Mutating an antibody against a bacterial XRE-family HTH domain

The target was the XRE-family helix-turn-helix (HTH) domain of a bacterial DNA-binding transcriptional regulator.

Target sequence: MAEVFGKRVREVRHERGWTQEQLAFEAGVKRAYLSEVENGQRNVSLDVVEKLAKALGVGPEALVAE

Starting antibody Fv, numbered sequentially along each chain: VH: EVQLVESGGGLVQPGGSLRLSCAASGFTYSDRSTHWVRQAPGKGLEWVASIEKIVRQIYYADSVKGRFTISADTSKNTAYLQMNSLRAEDTAVYYCARYKVGEDDQPIQLGYWGQGTLVTVSS VL: DIQMTQSPSSLSASVGDRVTITCRASQSIGSNLAWYQQKPGKAPKLLIYSASNLYSGVPSRFSGSRSGTDFTLTISSLQPEDFATYYCQQNRSPPLTFGQGTKVEIK

Co-folded model of the target and the binder:
Amino acid sequence: MAEVFGKRVREVRHERGWTQEQLAFEAGVKRAYLSEVENGQRNVSLDVVEKLAKALGVGPEALVAE
Amino acid sequence: EVQLVESGGGLVQPGGSLRLSCAASGFTYSDRSTHWVRQAPGKGLEWVASIEKIVRQIYYADSVKGRFTISADTSKNTAYLQMNSLRAEDTAVYYCARYKVGEDDQPIQLGYWGQGTLVTVSS
Amino acid sequence: DIQMTQSPSSLSASVGDRVTITCRASQSIGSNLAWYQQKPGKAPKLLIYSASNLYSGVPSRFSGSRSGTDFTLTISSLQPEDFATYYCQQNRSPPLTFGQGTKVEIK
Repeated sequence: MAEVFGKRVREVRHERGWTQEQLAFEAGVKRAYLSEVENGQRNVSLDVVEKLAKALGVGPEALVAE
Repeated sequence: EVQLVESGGGLVQPGGSLRLSCAASGFTYSDRSTHWVRQAPGKGLEWVASIEKIVRQIYYADSVKGRFTISADTSKNTAYLQMNSLRAEDTAVYYCARYKVGEDDQPIQLGYWGQGTLVTVSS
Repeated sequence: DIQMTQSPSSLSASVGDRVTITCRASQSIGSNLAWYQQKPGKAPKLLIYSASNLYSGVPSRFSGSRSGTDFTLTISSLQPEDFATYYCQQNRSPPLTFGQGTKVEIK
């Protein structure tokens, strides 16, 4: 779960051409925390899912869909 | 090595149609965005359209909305730009481009560009 | 939409000069700014990504910096092969707008 979500966030961020620093800034999270999320080292709350989705300009389903 | 090759340009009359292709080779990913950028003779670069395949989003410049359609065939690593109702002001070299994939947290902006294909819209 | 205002539109300089080109974004884009070099008849080539990172293979005389919404490309010692047109582009959000370009001519 955490690994699949983290990989998805990274893929969407890469498709937007953004660095981790930029996504972290837009989502209001620390870059180090985002790095851990992308590497599957953190289970994220729905609040964090919504922050990342909003920053990326997508619906939350884009980050959790397979 | 990694390559992007545009094709499909040519001479067409106003109101006509052309379909451009952007064939990608050497990439191990077929689910990345593709971007079309054009350059009219003697003019600057103008972004035209983008397709983001993972999140299924498509964007167009206002100058081409309703006339151009971007699409992609993931199985062929190819993106397309269908251009309808062409006008003289659409005359340009059309480039396709992709972000370079970083191994770290560093996606690199448009690091891959094709050679361009010329579209001429003239009576 | 985010407008990118690039200046100057052209300049002439001597080999060895320090050259500065600027782009200003109409709103905050963070570091989502790239610089490209284009020579006649060729596709653009990436020079600087994320405002200040030098792309691989690009000579170290090129550098980029940011101050708020103002972005600068600097060539510390202009060389004959730097004759080209330079463009900035933002990738914060579509439309992924380019600046108007700066043509650099060597005296």

All structures and outcomes here were predicted by computation, and none was measured in an experiment.

The first mutant, heavy-chain E52H/I54H with light-chain R92N, was set against the starting design as parent, and its predicted binding was far weaker. In the parent, heavy-chain E52 and light-chain R92 formed salt bridges with target R16 and E26, respectively, while heavy-chain I54 lay against target E11 and E15. The mutant could not be placed reliably on the target, so losing those charge pairs was only a plausible explanation.

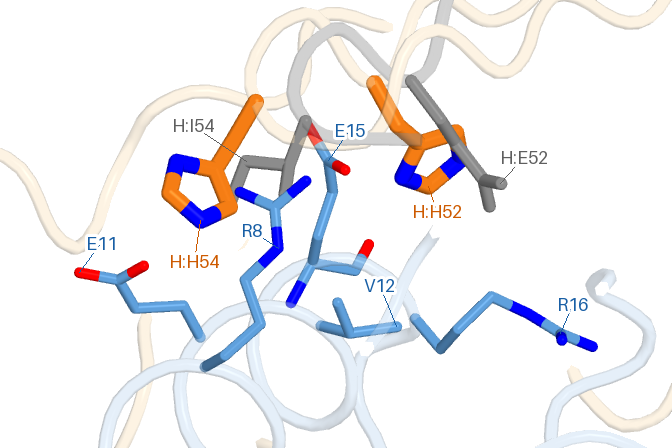
Heavy-chain I54H/E52H laid onto the parent's pose near target R8, E11, E15 and R16, with old side chains gray, new ones orange and target residues blue. Only one of the repeated predictions is pictured each time, with dashes for its possible hydrogen bonds; the text goes by what most predictions agree on, which may be fewer bonds.

Next came heavy-chain Q57S/D105W with light-chain R92N, which badly hurt predicted binding. Heavy-chain Q57 had hydrogen-bonded to the backbone of target G57, and heavy-chain D105 and light-chain R92 had paired with target R31 and E26. Neither tryptophan nor asparagine can form a salt bridge, but without a trustworthy pose the new contacts remained unknown.

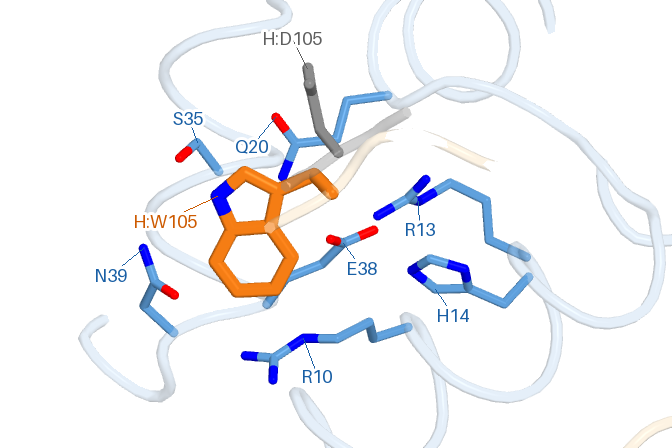
Heavy-chain D105W with target R10, R13, H14 and E38.

When the parent took on heavy-chain I54R/Q106E with light-chain R92Y, the result was a large loss of predicted binding. Arginine might have seemed a match for target E11 and E15, the acidic neighbors of heavy-chain I54, and heavy-chain Q106 had only grazed target T19. The tyrosine, however, removed the charge that paired with target E26. Again the pose was too uncertain to show what happened.

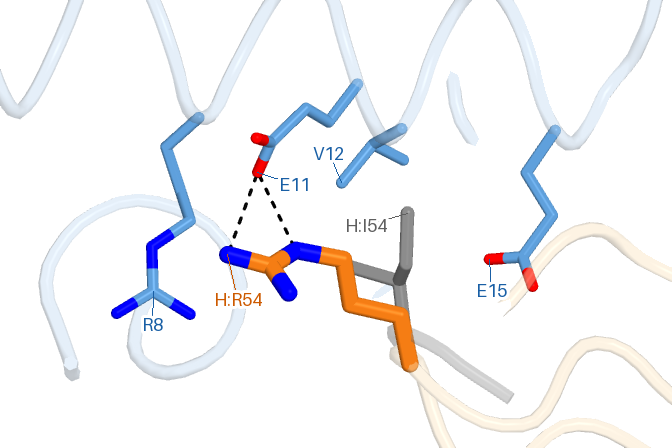
Heavy-chain I54R with target R8, E11, V12 and E15.

The effect of heavy-chain E52M/P107V on predicted binding was favorable. Methionine gave up the salt bridge to target R16 but stayed against E15. Valine kept the proline's contacts with target G17 and W18 and traded T19 for H14, while heavy-chain V55 gained a backbone hydrogen bond to target E15. The salt bridge was apparently dispensable, and nonpolar side chains seemed to suit this patch, though neither mutation was tested alone. This mutant became the parent.

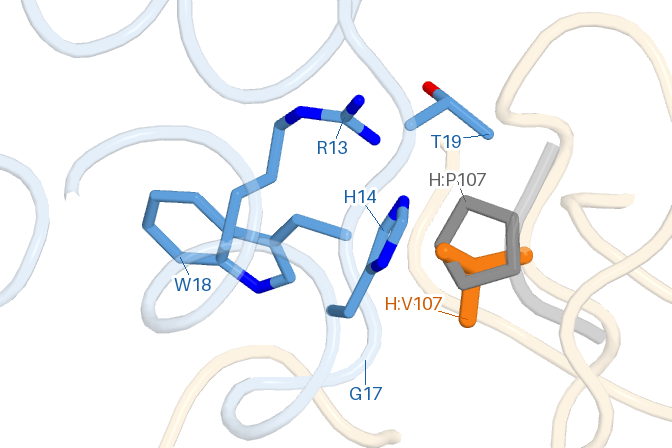
Heavy-chain P107V with target H14, G17, W18 and T19.

Modelled binding strength for heavy-chain I54L/V107P seemed level with the parent's. Leucine leaned on target E11 and V12 where isoleucine had leaned on E11 and E15, and the restored proline regained target T19. Heavy-chain Q106 and light-chain N91 picked up hydrogen bonds to the target, while heavy-chain D105 lost its bond to target R13. These exchanges may have cancelled out, and the parent was kept.

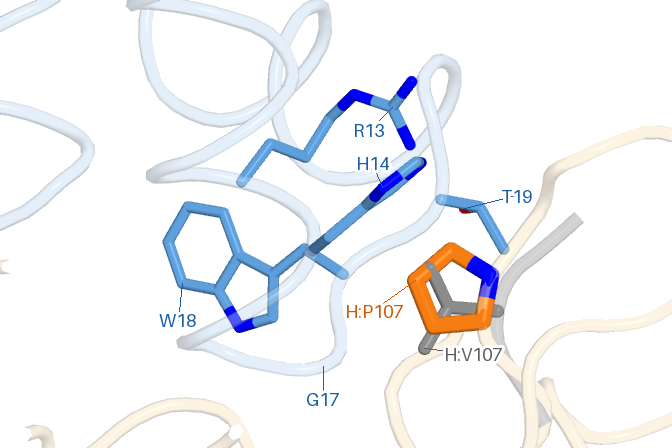
Heavy-chain V107P with target H14, G17, W18 and T19.

Compared with the parent, heavy-chain Q57Y/Y99F/D105G was predicted to bind less well. The new tyrosine reached target V58 and the backbone of G59, and phenylalanine preserved the packing against target R16 and G17. Glycine hydrogen-bonded to target H14 through its backbone, but the aspartate's salt bridge to target R10 and its bond to R13 were gone. That loss, perhaps with a floppier loop, may have outweighed the gains.

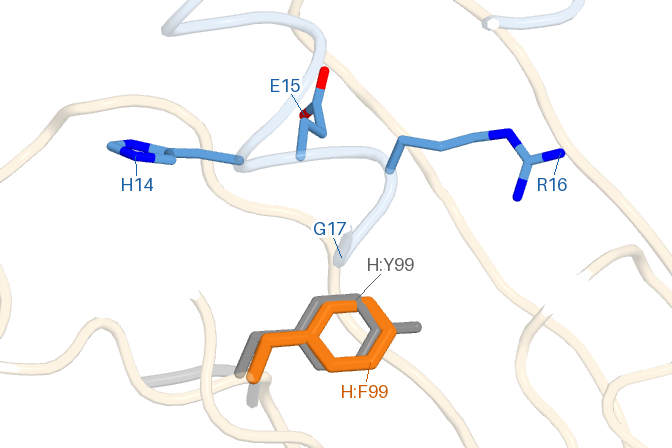
Heavy-chain Y99F with target H14, E15, R16 and G17.

Then there was heavy-chain K53I/I54L with light-chain G30N, which helped predicted binding. Both heavy-chain positions kept their backbone hydrogen bonds to target E15, and leucine extended the packing to target R8 and V12. Light-chain G30 had made no lasting contact, whereas asparagine hydrogen-bonded to target Q22 and rested against F25. Broader coverage of the target's helices probably helped, although the credit could not be divided. All three mutations were carried forward.

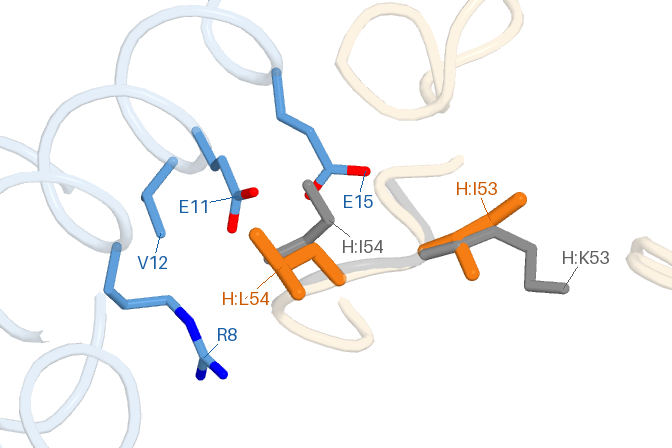
Heavy-chain I54L/K53I with target R8, E11, V12 and E15.

Giving this new parent heavy-chain V107P with light-chain N91H/P94F led to a loss of predicted binding. Proline exchanged target H14 for T19, and histidine lost the asparagine's hydrogen bond to the backbone of target G17. Heavy-chain Q109 bonded to that backbone instead, and light-chain F94 made a new contact with target R16. Those gains apparently failed to make up for the changes around target H14 and G17.

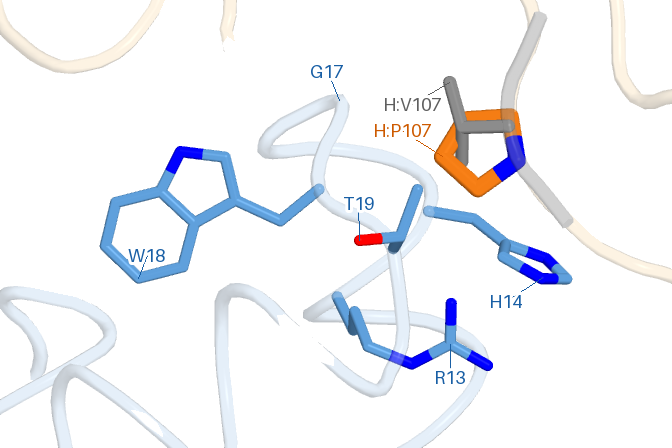
Heavy-chain V107P with target R13, H14, G17, W18 and T19.

The computed effect of light-chain N32A/P94F on binding was beneficial. Alanine lost the hydrogen bond to target Q22 but still touched it. Phenylalanine lay against target R16, where proline had made no consistent contact, and an aromatic ring is a natural partner for arginine's flat, charged end. Light-chain N91 also gained hydrogen bonds to target R16, and light-chain R92 settled against target E26. The same phenylalanine had appeared in the previous mutant, so any benefit from it probably depended on the accompanying residues. This mutant became the parent.

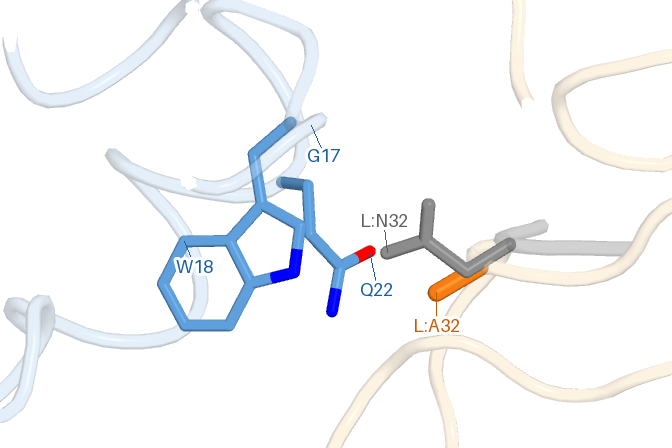
Light-chain N32A with target G17, W18 and Q22.

Predicted affinity for heavy-chain R32K/V101I looked about the same as the parent's. The arginine had only brushed target E11 and E15, and lysine brushed E15. Isoleucine sat against target H14 just as valine had. Heavy-chain Q109 gained a hydrogen bond to the backbone of target G17, but these conservative swaps otherwise changed little and were not kept.

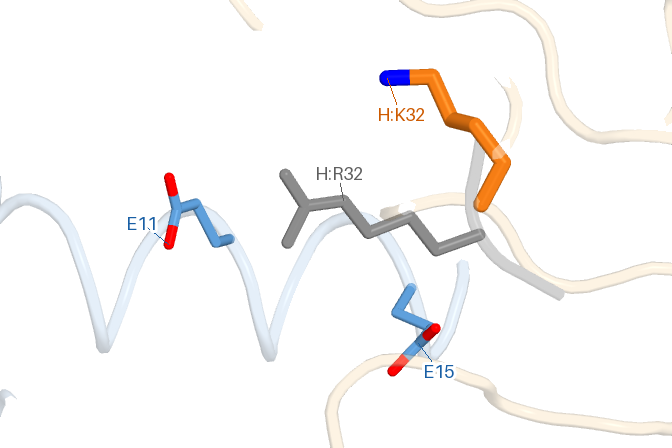
Heavy-chain R32K with target E11 and E15.

Heavy-chain S33R with light-chain S31D/F94W was weighed against the parent, and its modelled binding was far inferior. Arginine retained the serine's hydrogen bond to the backbone of target E15 and added packing against E15 and R16. But target R16 lost its contacts with heavy-chain Y99 and light-chain position 94, and aspartate lost the faint touch of light-chain S31 on target E21 and Q22. The larger side chains may have disrupted the aromatic packing around target R16.

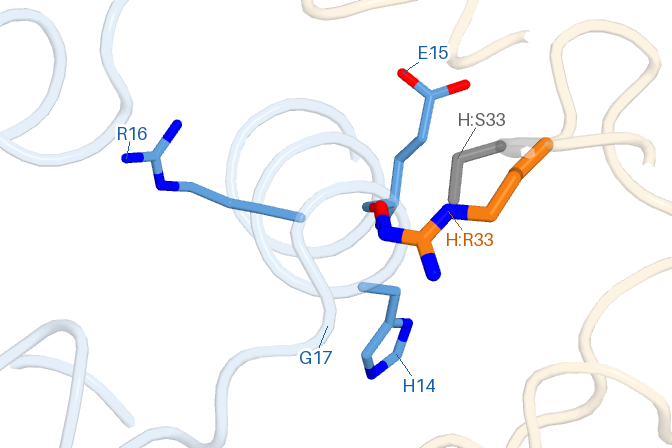
Heavy-chain S33R with target H14, E15, R16 and G17.

Light-chain N30L/S50H/R92H came next, and it hurt predicted binding. Leucine lay against target Q22 and F25 but could not supply the asparagine's hydrogen bond. Light-chain H50 made fuller contact with target T19 than serine had, while light-chain H92 offered target E26 a hydrogen bond in place of a salt bridge. Light-chain A32 also left target Q22, and light-chain N91 lost its side-chain bond to target R16. Extra packing seemed a poor trade for these polar contacts.

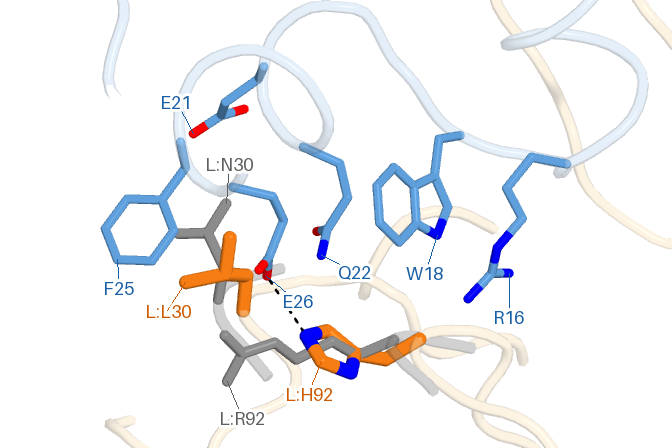
Light-chain R92H/N30L with target R16, Q22, F25 and E26.

With light-chain N91E/F94G in place, the result was a steep drop in predicted binding. Light-chain N91 had hydrogen-bonded to target R16, G17 and W18, and light-chain F94 had covered target R16. Neither replacement held any stable contact, and the antibody shifted on the target, rearranging heavy-chain contacts too. This suggested that the original pair helped to orient the whole interface.

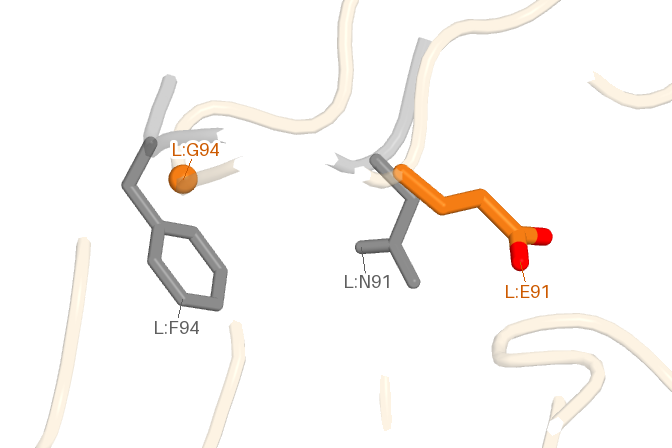
Light-chain N91E/F94G with the parent laid onto the new pose and no target residue near enough to draw.

The effect of light-chain R92K/S93Y on computed binding was detrimental. Lysine reproduced the arginine's contacts, including the salt bridge with target E26, and tyrosine skimmed target R16 as serine had, so the direct contacts did not explain the result. The cost may have been indirect, since light-chain A32 came away from target Q22 and light-chain N91 lost its side-chain bond to target R16.

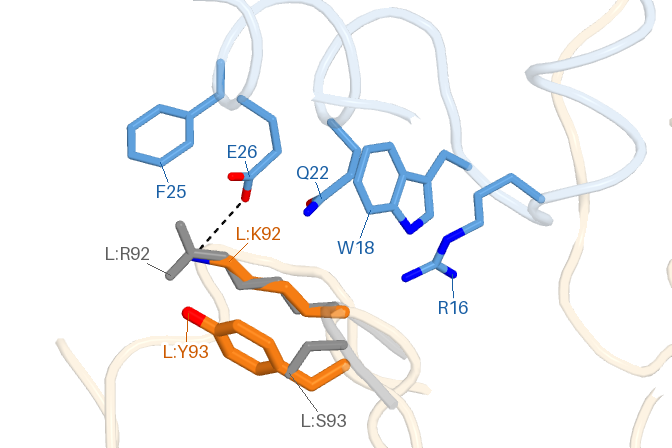
Light-chain R92K/S93Y with target R16, W18, Q22 and E26.

Expected binding strength for heavy-chain L54D/Q57Y/Y99W was far lower than the parent's. Aspartate formed a salt bridge with target R8, but it gave up the leucine's packing and put a negative charge beside target E11 and E15. Tyrosine again reached target V58 and G59, and tryptophan stayed on target R16 and G17 while bonding to the backbone of E15. Repulsion and lost packing at heavy-chain position 54 were the likeliest causes, though neither was isolated.

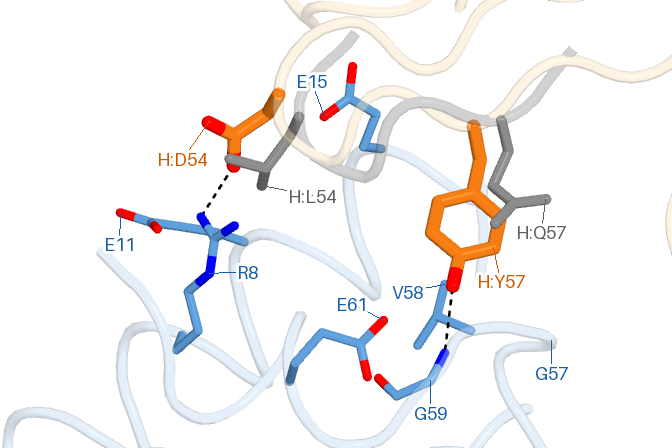
Heavy-chain L54D/Q57Y with target R8, E11, E15, V58 and G59.

Set beside the parent, heavy-chain M52R/V107Y was predicted to bind much more weakly. Methionine had nestled against target E15 and R16, whereas arginine made only glancing contacts. Tyrosine lost the valine's hold on target H14, G17 and W18, perhaps because it was too large for the site. Heavy-chain D105 gained a salt bridge to target R13 but approached the like-charged E38, and light-chain N30 lost its hydrogen bond to target Q22.

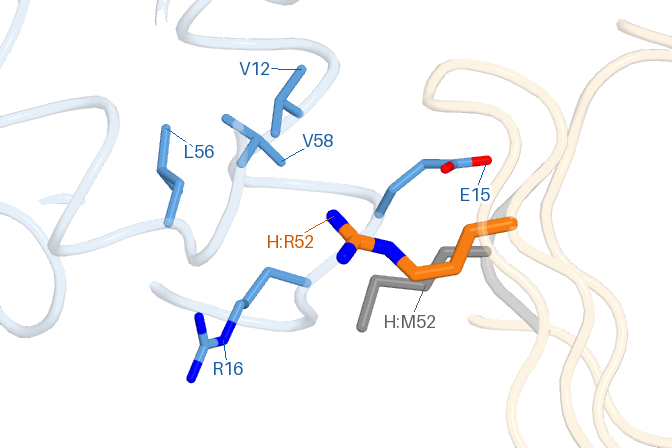
Heavy-chain M52R with target V12, E15, R16, L56 and V58.

Another mutant combined heavy-chain S33V with light-chain R92W, and it greatly weakened predicted binding. Valine lacked the hydroxyl that had bonded to the backbone of target E15. Tryptophan lay against target W18 and E26 but could not keep the salt bridge. Light-chain contacts with target Q22 and R16 also eroded, and a new salt bridge from heavy-chain R32 to target E11 evidently did not compensate.

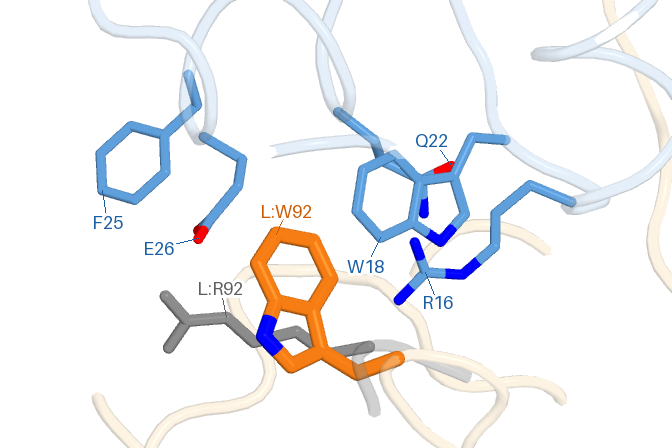
Light-chain R92W with target R16, W18, Q22 and E26.

When the parent took on heavy-chain L54F/D105S, predicted binding fell. Phenylalanine made the same contacts as leucine. Serine kept the backbone hydrogen bonds to target R13 and H14 but lost the aspartate's packing against R10 and H14, and heavy-chain M52 slipped off target R16. The larger ring seemed to add nothing that could offset the thinner packing elsewhere.

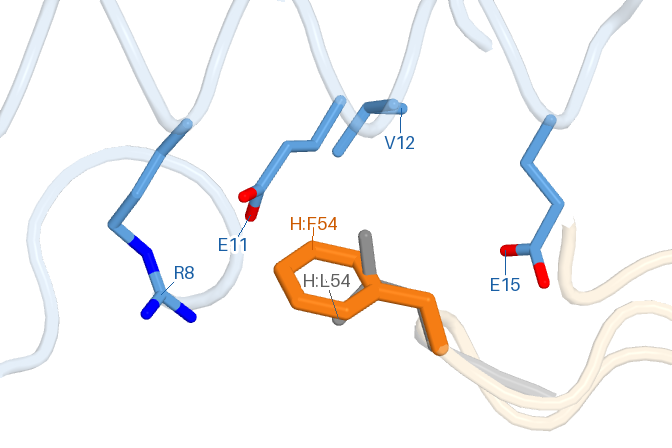
Heavy-chain L54F with target R8, E11, V12 and E15.

The best design overall carried heavy-chain E52M/K53I/I54L/P107V and light-chain G30N/N32A/P94F. It was predicted to bind far better than the starting antibody, and its interface was modelled with confidence.

Final sequence: VH: EVQLVESGGGLVQPGGSLRLSCAASGFTYSDRSTHWVRQAPGKGLEWVASIMILVRQIYYADSVKGRFTISADTSKNTAYLQMNSLRAEDTAVYYCARYKVGEDDQVIQLGYWGQGTLVTVSS VL: DIQMTQSPSSLSASVGDRVTITCRASQSINSALAWYQQKPGKAPKLLIYSASNLYSGVPSRFSGSRSGTDFTLTISSLQPEDFATYYCQQNRSFPLTFGQGTKVEIK

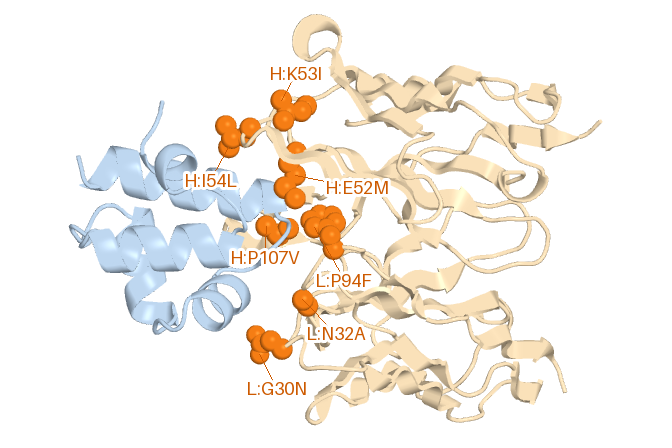
The whole final complex, with the target pale blue, the antibody pale orange and the side chains that differ from the start as orange spheres.

The predictions favored a binder that gripped target H14 through W18, where a helix ran into a loop, with hydrogen bonds that often involved backbone atoms. Small polar side chains at heavy-chain S33 and light-chain N91 supplied these, along with the backbone of heavy-chain positions 53 to 55 and D105. Around them, the favored side chains were nonpolar and moderate in size: heavy-chain M52 on target E15 and R16, heavy-chain L54 and V55 around target V12, and heavy-chain V107 on target H14, G17 and W18. The aromatic rings of heavy-chain Y99 and light-chain F94 both met target R16. On the next helix, the preferred design paired an amide at light-chain N30 with target Q22, and light-chain R92 with target E26.

Because mutations always came in groups, the cautions were inferences. The predictions disfavored mutants that put a charge at heavy-chain position 54, arginine at heavy-chain 33 or 52, or a bulky ring at heavy-chain 107. They also went against mutants that replaced heavy-chain D105 or disturbed light-chain N91 and F94. Every mutant that replaced light-chain R92 had weaker predicted binding, even when lysine preserved the charge.